# Fitting a nanobody to a helix and its neighbouring strand

A tyrosine on one of the target's helices lies at the centre of this site, offering a ring to pack against and a hydroxyl for hydrogen bonding. The target is a ribosomal protein/NADH dehydrogenase domain-containing protein from Fungi incertae sedis. All structures and outcomes here are computed predictions, and none comes from an experiment.

Target sequence: MNSVARTLREIRIHFSPSSPASQGLKSFVLNKYASIKSSNPSIPILIREADNVESRIIARFDKGIEKKIVVNNMAEEDVTKMFKVLVNDASEQKTIA

Starting nanobody (VHH): QVQLVESGGALVQPGGSLRLSCAASGFSANTYEHSWYRQAPGKEREWVAAIFNTGGSTSYEDSVKGRFTISRDDARNTVYLQMNSLKPEDTAVYYCARLEPDPGGSPYYWGQGTQVTVSS

Co-folded model of the target and the binder:
């Protein structure tokens, strides 16, 4: 998990720890956090758990632009693919106008 | 007043063990994600280990996995880093950090650091 957009500033990962819908995201965190963090030590990765929350990953970029993916009931390998898209999104950054 | 105070750094021989402590004040340590970072002379600060607010789930940088253990003692409001099988390349200032969302600045609260030196 080595390539990220230069404008990426923060990653937040939210899930409900007891929910079956979060199992793939939880597995993604347990297996991939170390690799992502080691490759990107200056980018905070905040893991937040709450009851009855959808499984999601949020990337914050420069100028406060955020992008979110919902990964409920998604297997770890698919979460990984979606994560790579999210953090390498070279598509349109939100313009200020 | 949020504070993190690291302690326990020392000079040890290769193969030795140390336990670092990160005493938290002004907040409950079990409500936030915490990490240990280290910085060797002339190098960038690197991430070492994290403990999540999720009942103690943890993650480790590959070079310390199996040798270092991060843990938290809620009664003492303290995060620990147990370091075993120390190697000269573990020589660094070790920093404890609390992570929180902060759109206006850095999401890290840092301690002052504690020096670990591994030398024969």
């Amino acid at each position: 998990m080595n390539s990220v957009a230069r404008t990426l500033r923060e990653i937040r990962i939210h899930f409900s720890p007891s929910s079956p819908a979060s199992q793939g995201l939880k597995s993604f965190v347990l297996n991939k956090y170390a690799s992502i963090k080691s490759s990107n030590p200056s980018i905070p990765i905040l893991i937040r758990e709450a009851d009855n929350v959808e499984s999601r990953i949020i990337a914050r970029f420069d100028k406060g632009i955020e992008k979110k993916i919902v990964v409920n009931n998604m297997a770890e390998e698919d979460v990984t693919k979606m994560f790579k898209v999210l953090v390498n999104d070279a598509s349109e950054q939100k313009t200020i106008a | 007043q949020v504070q993190l105070v690291e302690s326990g750094g020392a000079l040890v021989q290769p193969g030795g063990s140390l336990r670092l402590s990160c005493a938290a004040s002004g907040f409950s340590a079990n409500t936030y994600e915490h990490s240990w970072y280290r910085q060797a002379p002339g190098k960038e600060r690197e991430w070492v280990a994290a403990i999540f607010n999720t009942g103690g789930s943890t993650s480790y940088e590959d070079s310390v996995k199996g040798r270092f253990t991060i843990s938290r003692d809620d009664a003492r409001n303290t995060v620990y880093l147990q370091m075993n099988s120390l190697k000269p390349e573990d020589t660094a200032v070790y920093y404890c950090a609390r992570l929180e969302p902060d759109p206006g600045g850095s999401p890290y609260y840092w301690g002052q650091g504690t020096q670990v030196t591994v030398s024969s």

Numbering runs sequentially along each chain, with no antibody scheme. At the start, nanobody residues E33, W47, A50, F52 and S59 surround target Y33, while CDR3 covers target P44 and L46. Each design changes the nanobody and is compared with its parent, the best design so far.

## The loops along the target strand

The first design changes Y to V at position 32 and T to G at position 54, and it ranks better. In CDR1, Y32 has no stable contact, while valine just grazes target R48. In CDR2, glycine gives up threonine's hydrogen bond and packing with target E49. These contacts do not explain the gain, though glycine may let the loop turn more easily. Both substitutions carry forward.

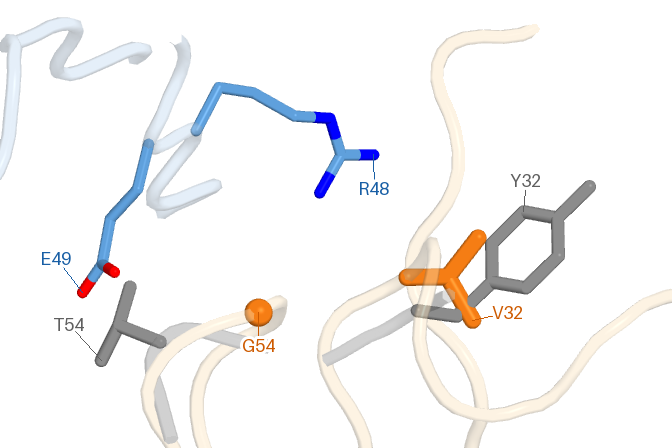
T to G at position 54 and Y to V at position 32 beside target R48 and E49, with old side chains gray, new ones orange and target residues blue. In every panel, a dashed line is a polar contact in that particular model; the description keeps to bonds found in a majority of the models.

With S to G at position 57 and L to V at position 99, the design ranks far worse and cannot be placed reliably on the target. The parent's S57 makes only glancing contact, but L99 in CDR3 rests against target P44 and L46 and bonds to R48 through its backbone. The shorter valine may fail to cover that nonpolar patch.

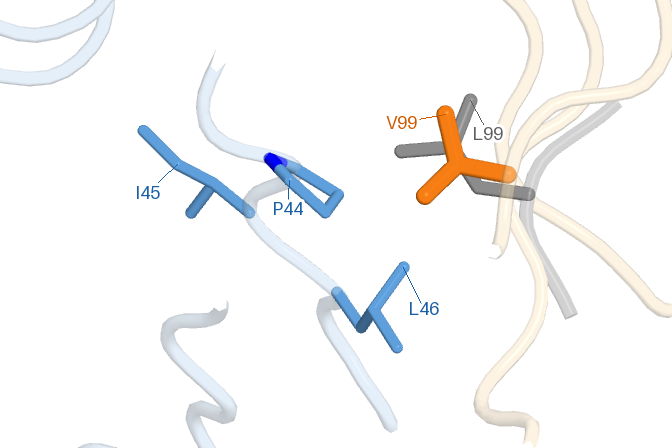
L to V at position 99, beside target P44, I45 and L46.

Changing V to N at position 32 and A to F at position 50 also ranks far worse, leaving the binding geometry uncertain. In CDR2, the methyl group of A50 already meets target Y33, so a phenyl ring plausibly has no room. The polar replacement for V32 could contribute too.

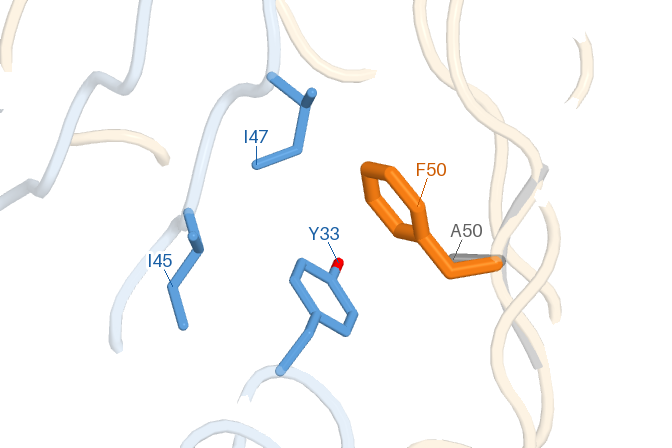
A to F at position 50, overlaid on the parent's pose near target Y33, I45 and I47.

Two CDR3 substitutions, L to H at position 99 and Y to G at position 108, together rank far worse. No dependable complex emerges. Both original side chains lie against target P44, and Y108 also hydrogen-bonds to target K37. Histidine brings polarity to a greasy surface and glycine removes a side chain entirely, so either could be costly.

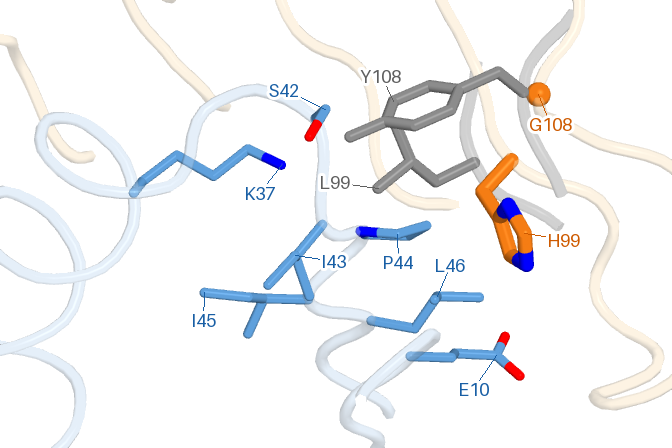
L to H at position 99 and Y to G at position 108, overlaid on the parent's pose near target K37, P44 and L46.

Next come V to E at position 32 and N to Y at position 53, which rank far worse and leave the nanobody's placement in doubt. The parent's N53 hydrogen-bonds to the backbone of target E49, an approach that may be too close for tyrosine. Any attraction between the new glutamate and target R48 is not enough to rescue the pair.

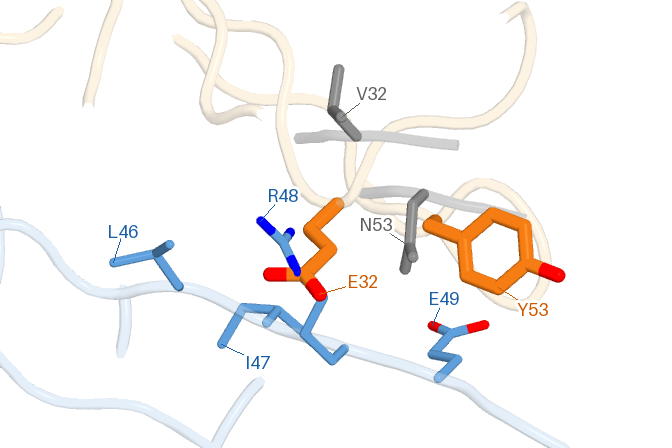
V to E at position 32 and N to Y at position 53, overlaid on the parent's pose along target L46 to E49.

## Around target Y33 and L46

Substituting E to I at position 33 and E to Y at position 100 ranks far worse, with no trustworthy pose. Nanobody E100 only skims target L46 and R48. E33 in CDR1, however, links helix and strand by hydrogen-bonding to target Y33 and the backbone of I47. An isoleucine side chain can do neither, making it the likelier cause.

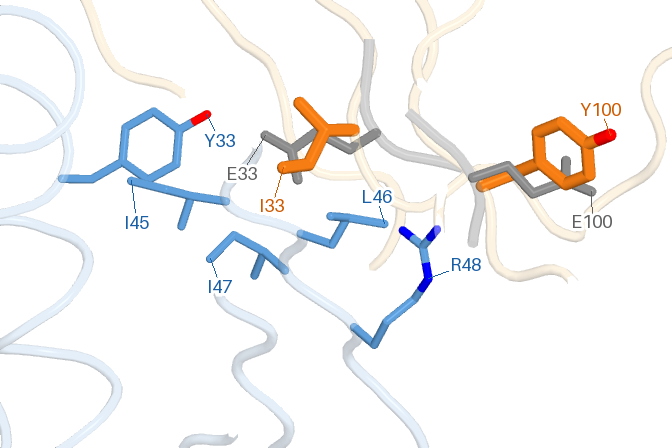
E to I at position 33 and E to Y at position 100, overlaid on the parent's pose near target Y33, L46, I47 and R48.

A design with E to M at position 33 and A to I at position 50 ranks far worse too, and its docking is unresolved. Methionine has roughly glutamate's reach but lacks its oxygen acceptors, while isoleucine adds bulk against target Y33. Lost bonds and crowding are both plausible.

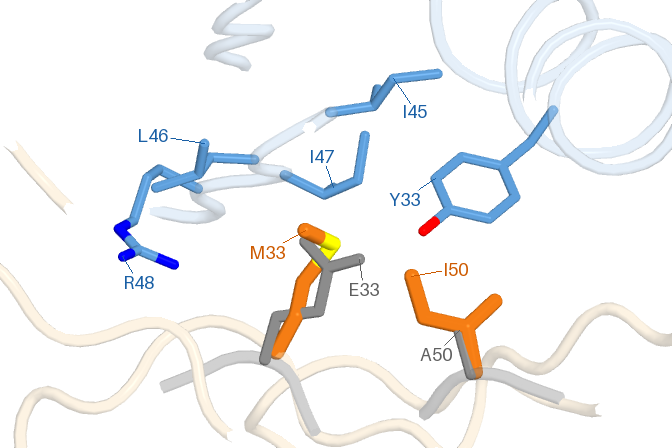
E to M at position 33 and A to I at position 50, overlaid on the parent's pose near target Y33 and I47.

In CDR3, E to D at position 100 with P to I at position 101 ranks far worse and yields no reliable arrangement. The parent's P101 sits against target L46 and R48. Isoleucine is also nonpolar, so the problem may be losing proline's restraint on the loop, although the shortened acid next door cannot be excluded.

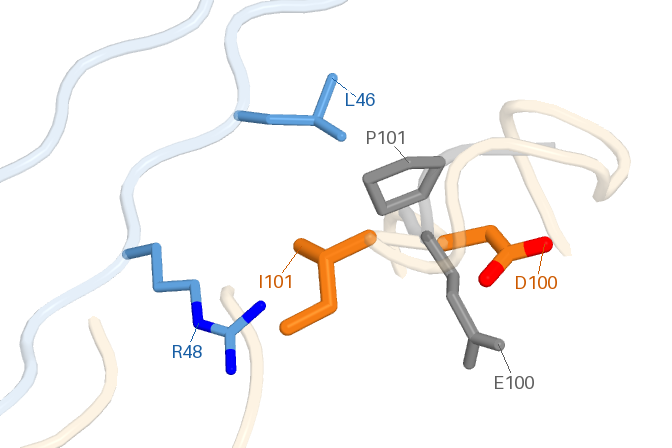
P to I at position 101 and E to D at position 100, beside target L46 and R48.

The CDR2 pair F to V at position 52 and G to D at position 55 ranks far worse, without a credible pose. Nanobody F52 spans target V29, Y33 and I47, a surface valine is probably too small to cover. The backbone of G55 bonds to target E49, so aspartate would also bring like charges together.

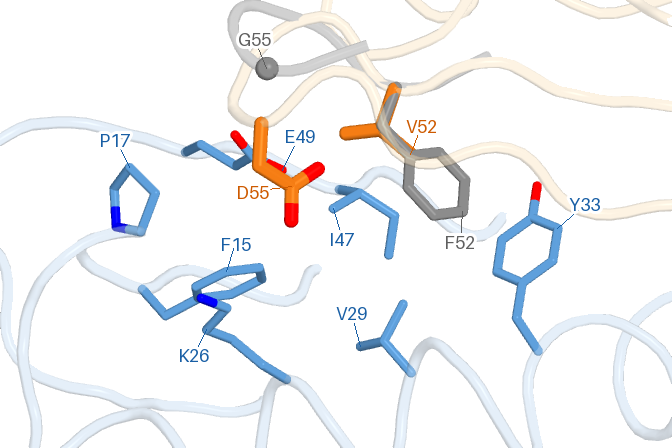
F to V at position 52 and G to D at position 55, overlaid on the parent's pose near target V29, Y33, I47 and E49.

Exchanging residues, E to F at position 33 and F to E at position 52, ranks far worse and leaves the complex ill defined. The composition is unchanged, but a ring would now face the target's hydrogen-bonding groups and a charge its hydrophobic patch. Each chemistry appears to need its own location.

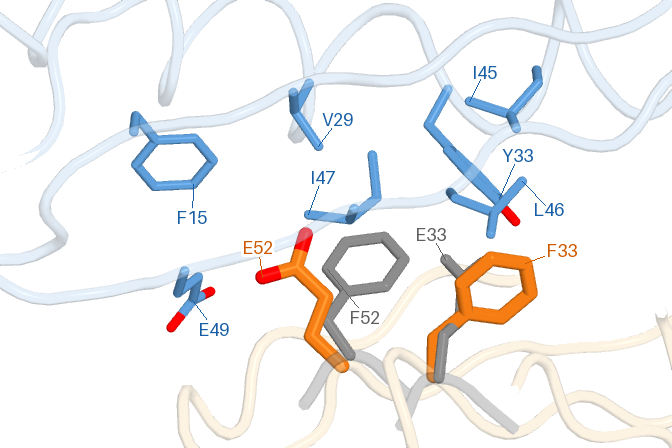
E to F at position 33 and F to E at position 52, overlaid on the parent's pose near target V29, Y33 and I47.

Combining V to Y at position 32 with E to Q at position 33 ranks far worse, again with uncertain placement. The starting nanobody docks with Y32, so suspicion falls on glutamine. It keeps glutamate's shape but loses the charge and trades an acceptor for a donor, which may suit target Y33 and the I47 backbone poorly.

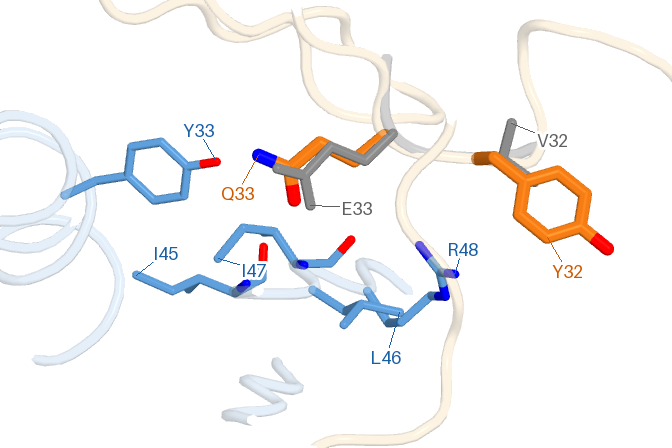
E to Q at position 33 and V to Y at position 32, overlaid on the parent's pose near target Y33, I47 and R48.

## The CDR2 turn and the CDR3 face

The design with N to G at position 53 and P to R at position 107 ranks far better. Where N53 bonds to the backbone of target E49, G53 pairs backbone to backbone with both I47 and E49. Nanobody G56 and S57 gain hydrogen bonds to target E49, and the S106 backbone gains one to target E10.

Removing the side chain probably lets CDR2 settle against the strand. R107 loses proline's packing on target P44 and L46 and finds no lasting partner, but it may free CDR3 to shift. Neither substitution is tested alone, and both pass into the new parent.

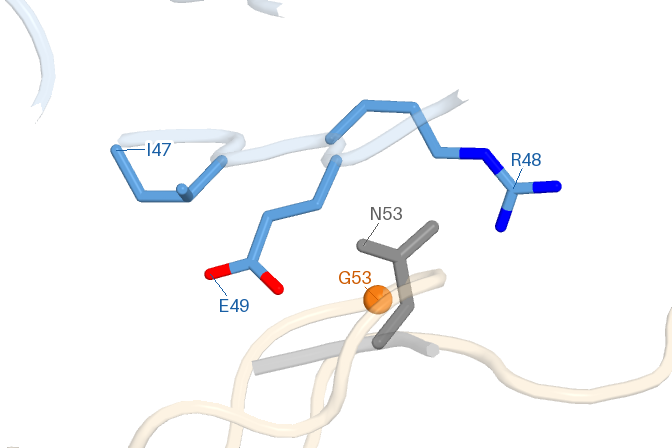
N to G at position 53, beside target I47, R48 and E49.

From this parent, F to L at position 52 with G to D at position 56 ranks far worse. Leucine still touches target Y33 and I47 but misses V29, and D56 loses glycine's backbone bond to target E49. Nanobody E33 and G53 also lose their bonds to the strand. New packing by V32 and S106 does not compensate, suggesting that alignment with the strand matters more than added contact.

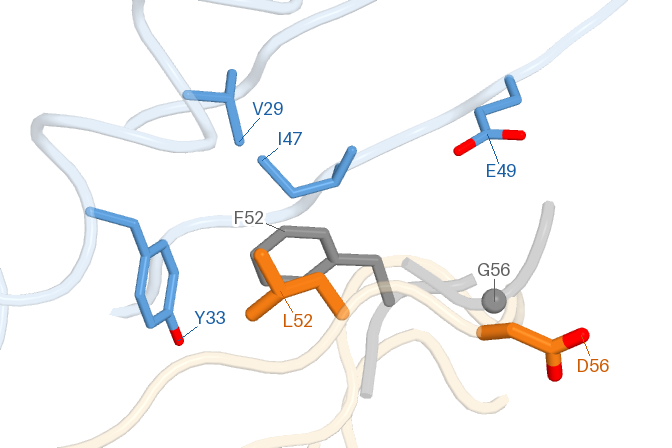
F to L at position 52 and G to D at position 56, beside target V29, Y33, I47 and E49.

Changing T to G at position 31 and L to D at position 99 ranks far worse, and no convincing complex forms. T31 in CDR1 merely brushes target R48, whereas L99 covers target P44 and L46. Burying a carboxylate there would mean shedding water with little in return, probably the larger penalty.

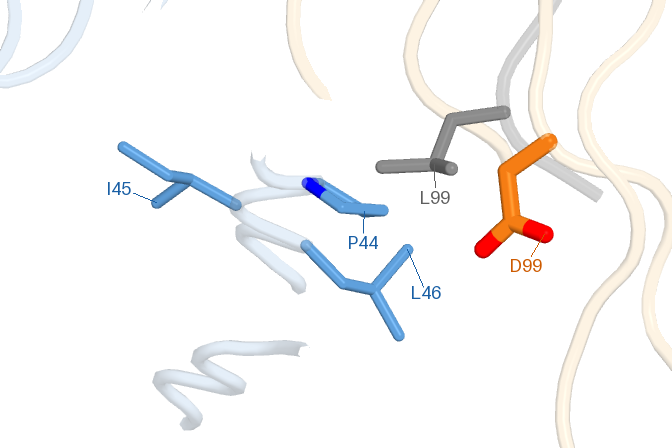
L to D at position 99, overlaid on the parent's pose near target P44, I45 and L46.

With S to I at position 57 and L to E at position 99, the design likewise ranks far worse and has no settled orientation. Isoleucine lacks the hydroxyl that serine can offer target E49. Glutamate is longer than aspartate, but presumably just as mismatched to the nonpolar surface beneath leucine.

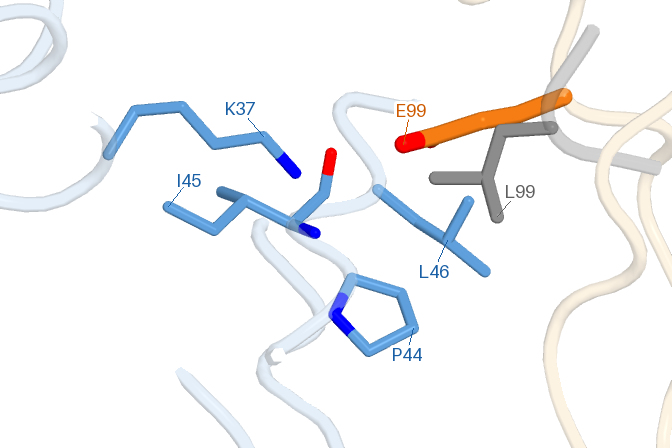
L to E at position 99, beside target K37, P44 and L46.

## The rim, from target E10 to the helix

Introducing G to R at position 55 and S to R at position 106 ranks far worse. R106 replaces serine's hydrogen bonds to target E10 with a salt bridge and leans on target L46, but it also approaches the target's positive R12. R55 loses glycine's backbone bond to target E49, and nanobody E33 and G53 let go of the strand. The salt bridge seems unable to offset this disruption.

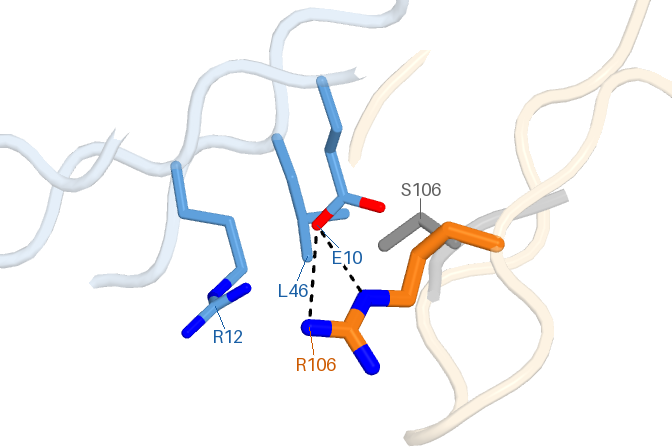
S to R at position 106, beside target E10, R12 and L46.

The pair T to L at position 31 and S to W at position 59 ranks worse. L31 loses threonine's faint contact with target R48. In CDR2, W59 extends serine's contact with target Y33 to V29 and L30, and nanobody W47 reaches target S38. Yet F52 leaves target V29, and E33 and G53 lose their bonds to target I47. The large ring may gain its helix contacts by displacing the nanobody from the strand.

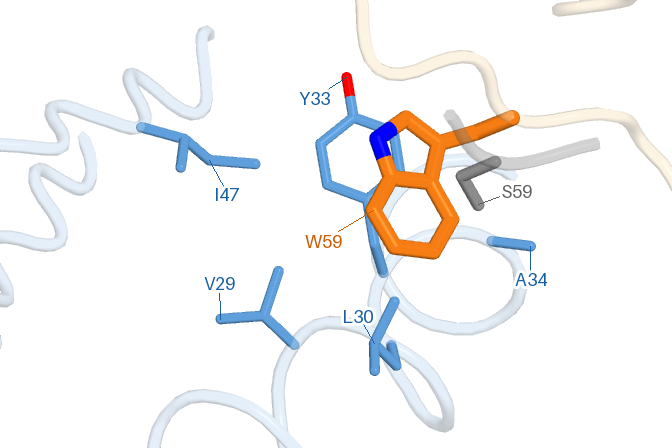
S to W at position 59, beside target V29, L30, Y33 and I47.

A design carrying E to F at position 33 and G to S at position 105 ranks far worse and cannot be positioned with confidence. G105 in CDR3 only lightly touches target E10, R12 and R60. Serine might strain that loop, but phenylalanine's inability to replace glutamate's bonds to target Y33 and I47 is the simpler explanation.

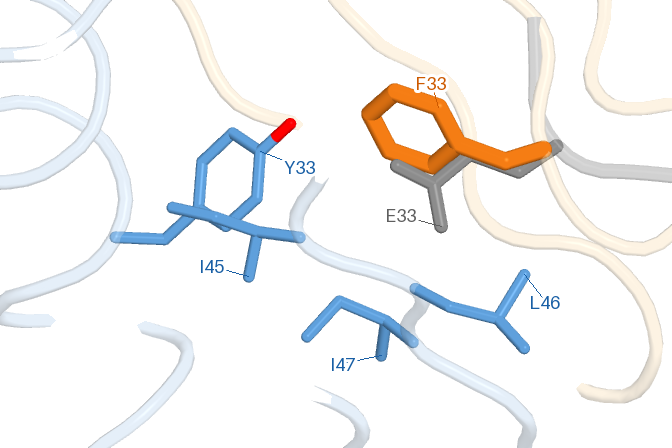
E to F at position 33, overlaid on the parent's pose near target Y33 and I47.

## What the target surface asks for

The best design overall carries V32, G53, G54 and R107, ranks far better than the start, and has a confidently predicted interface.

Final sequence: QVQLVESGGALVQPGGSLRLSCAASGFSANTVEHSWYRQAPGKEREWVAAIFGGGGSTSYEDSVKGRFTISRDDARNTVYLQMNSLKPEDTAVYYCARLEPDPGGSRYYWGQGTQVTVSS

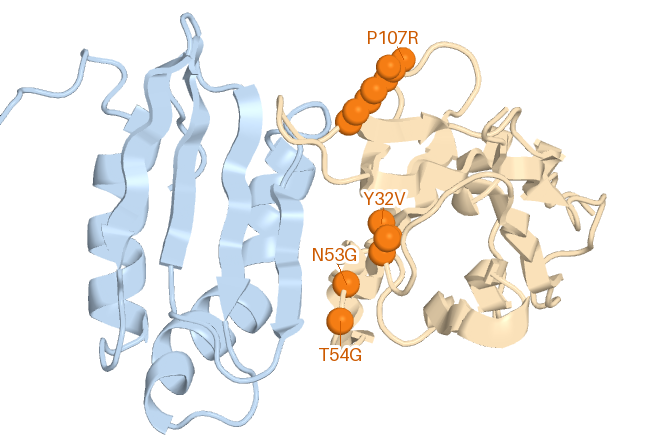
The whole final complex, with the target pale blue, the nanobody pale orange and side chains that differ from the start as orange spheres.

The predictions favor a nanobody that holds helix and strand together. At the centre, they favor glutamate at position 33, bonding to target Y33 and the I47 backbone, with a small alanine at 50 and an aromatic phenylalanine at 52. Framework W47 lies on the helix and Y37 bonds to target K37 and P41, though neither is varied here.

Along the strand, they favor glycines at positions 53 to 56 and serine at 57, a compact turn that bonds to target I47 and E49. In CDR3, they favor L99, P101 and Y108 over the nonpolar patch of target P44 and L46, with a small, polar S106 facing target E10.

The changes to avoid appear to be replacing E33, shrinking F52, adding bulk at 50 or 59, charging 55 or 56, and making 99 shorter or polar. Because the substitutions come in pairs, each preference is an inference. In these designs, extra packing or a new salt bridge does not improve predicted binding when the hydrogen bonds to the target strand's backbone are lost in exchange.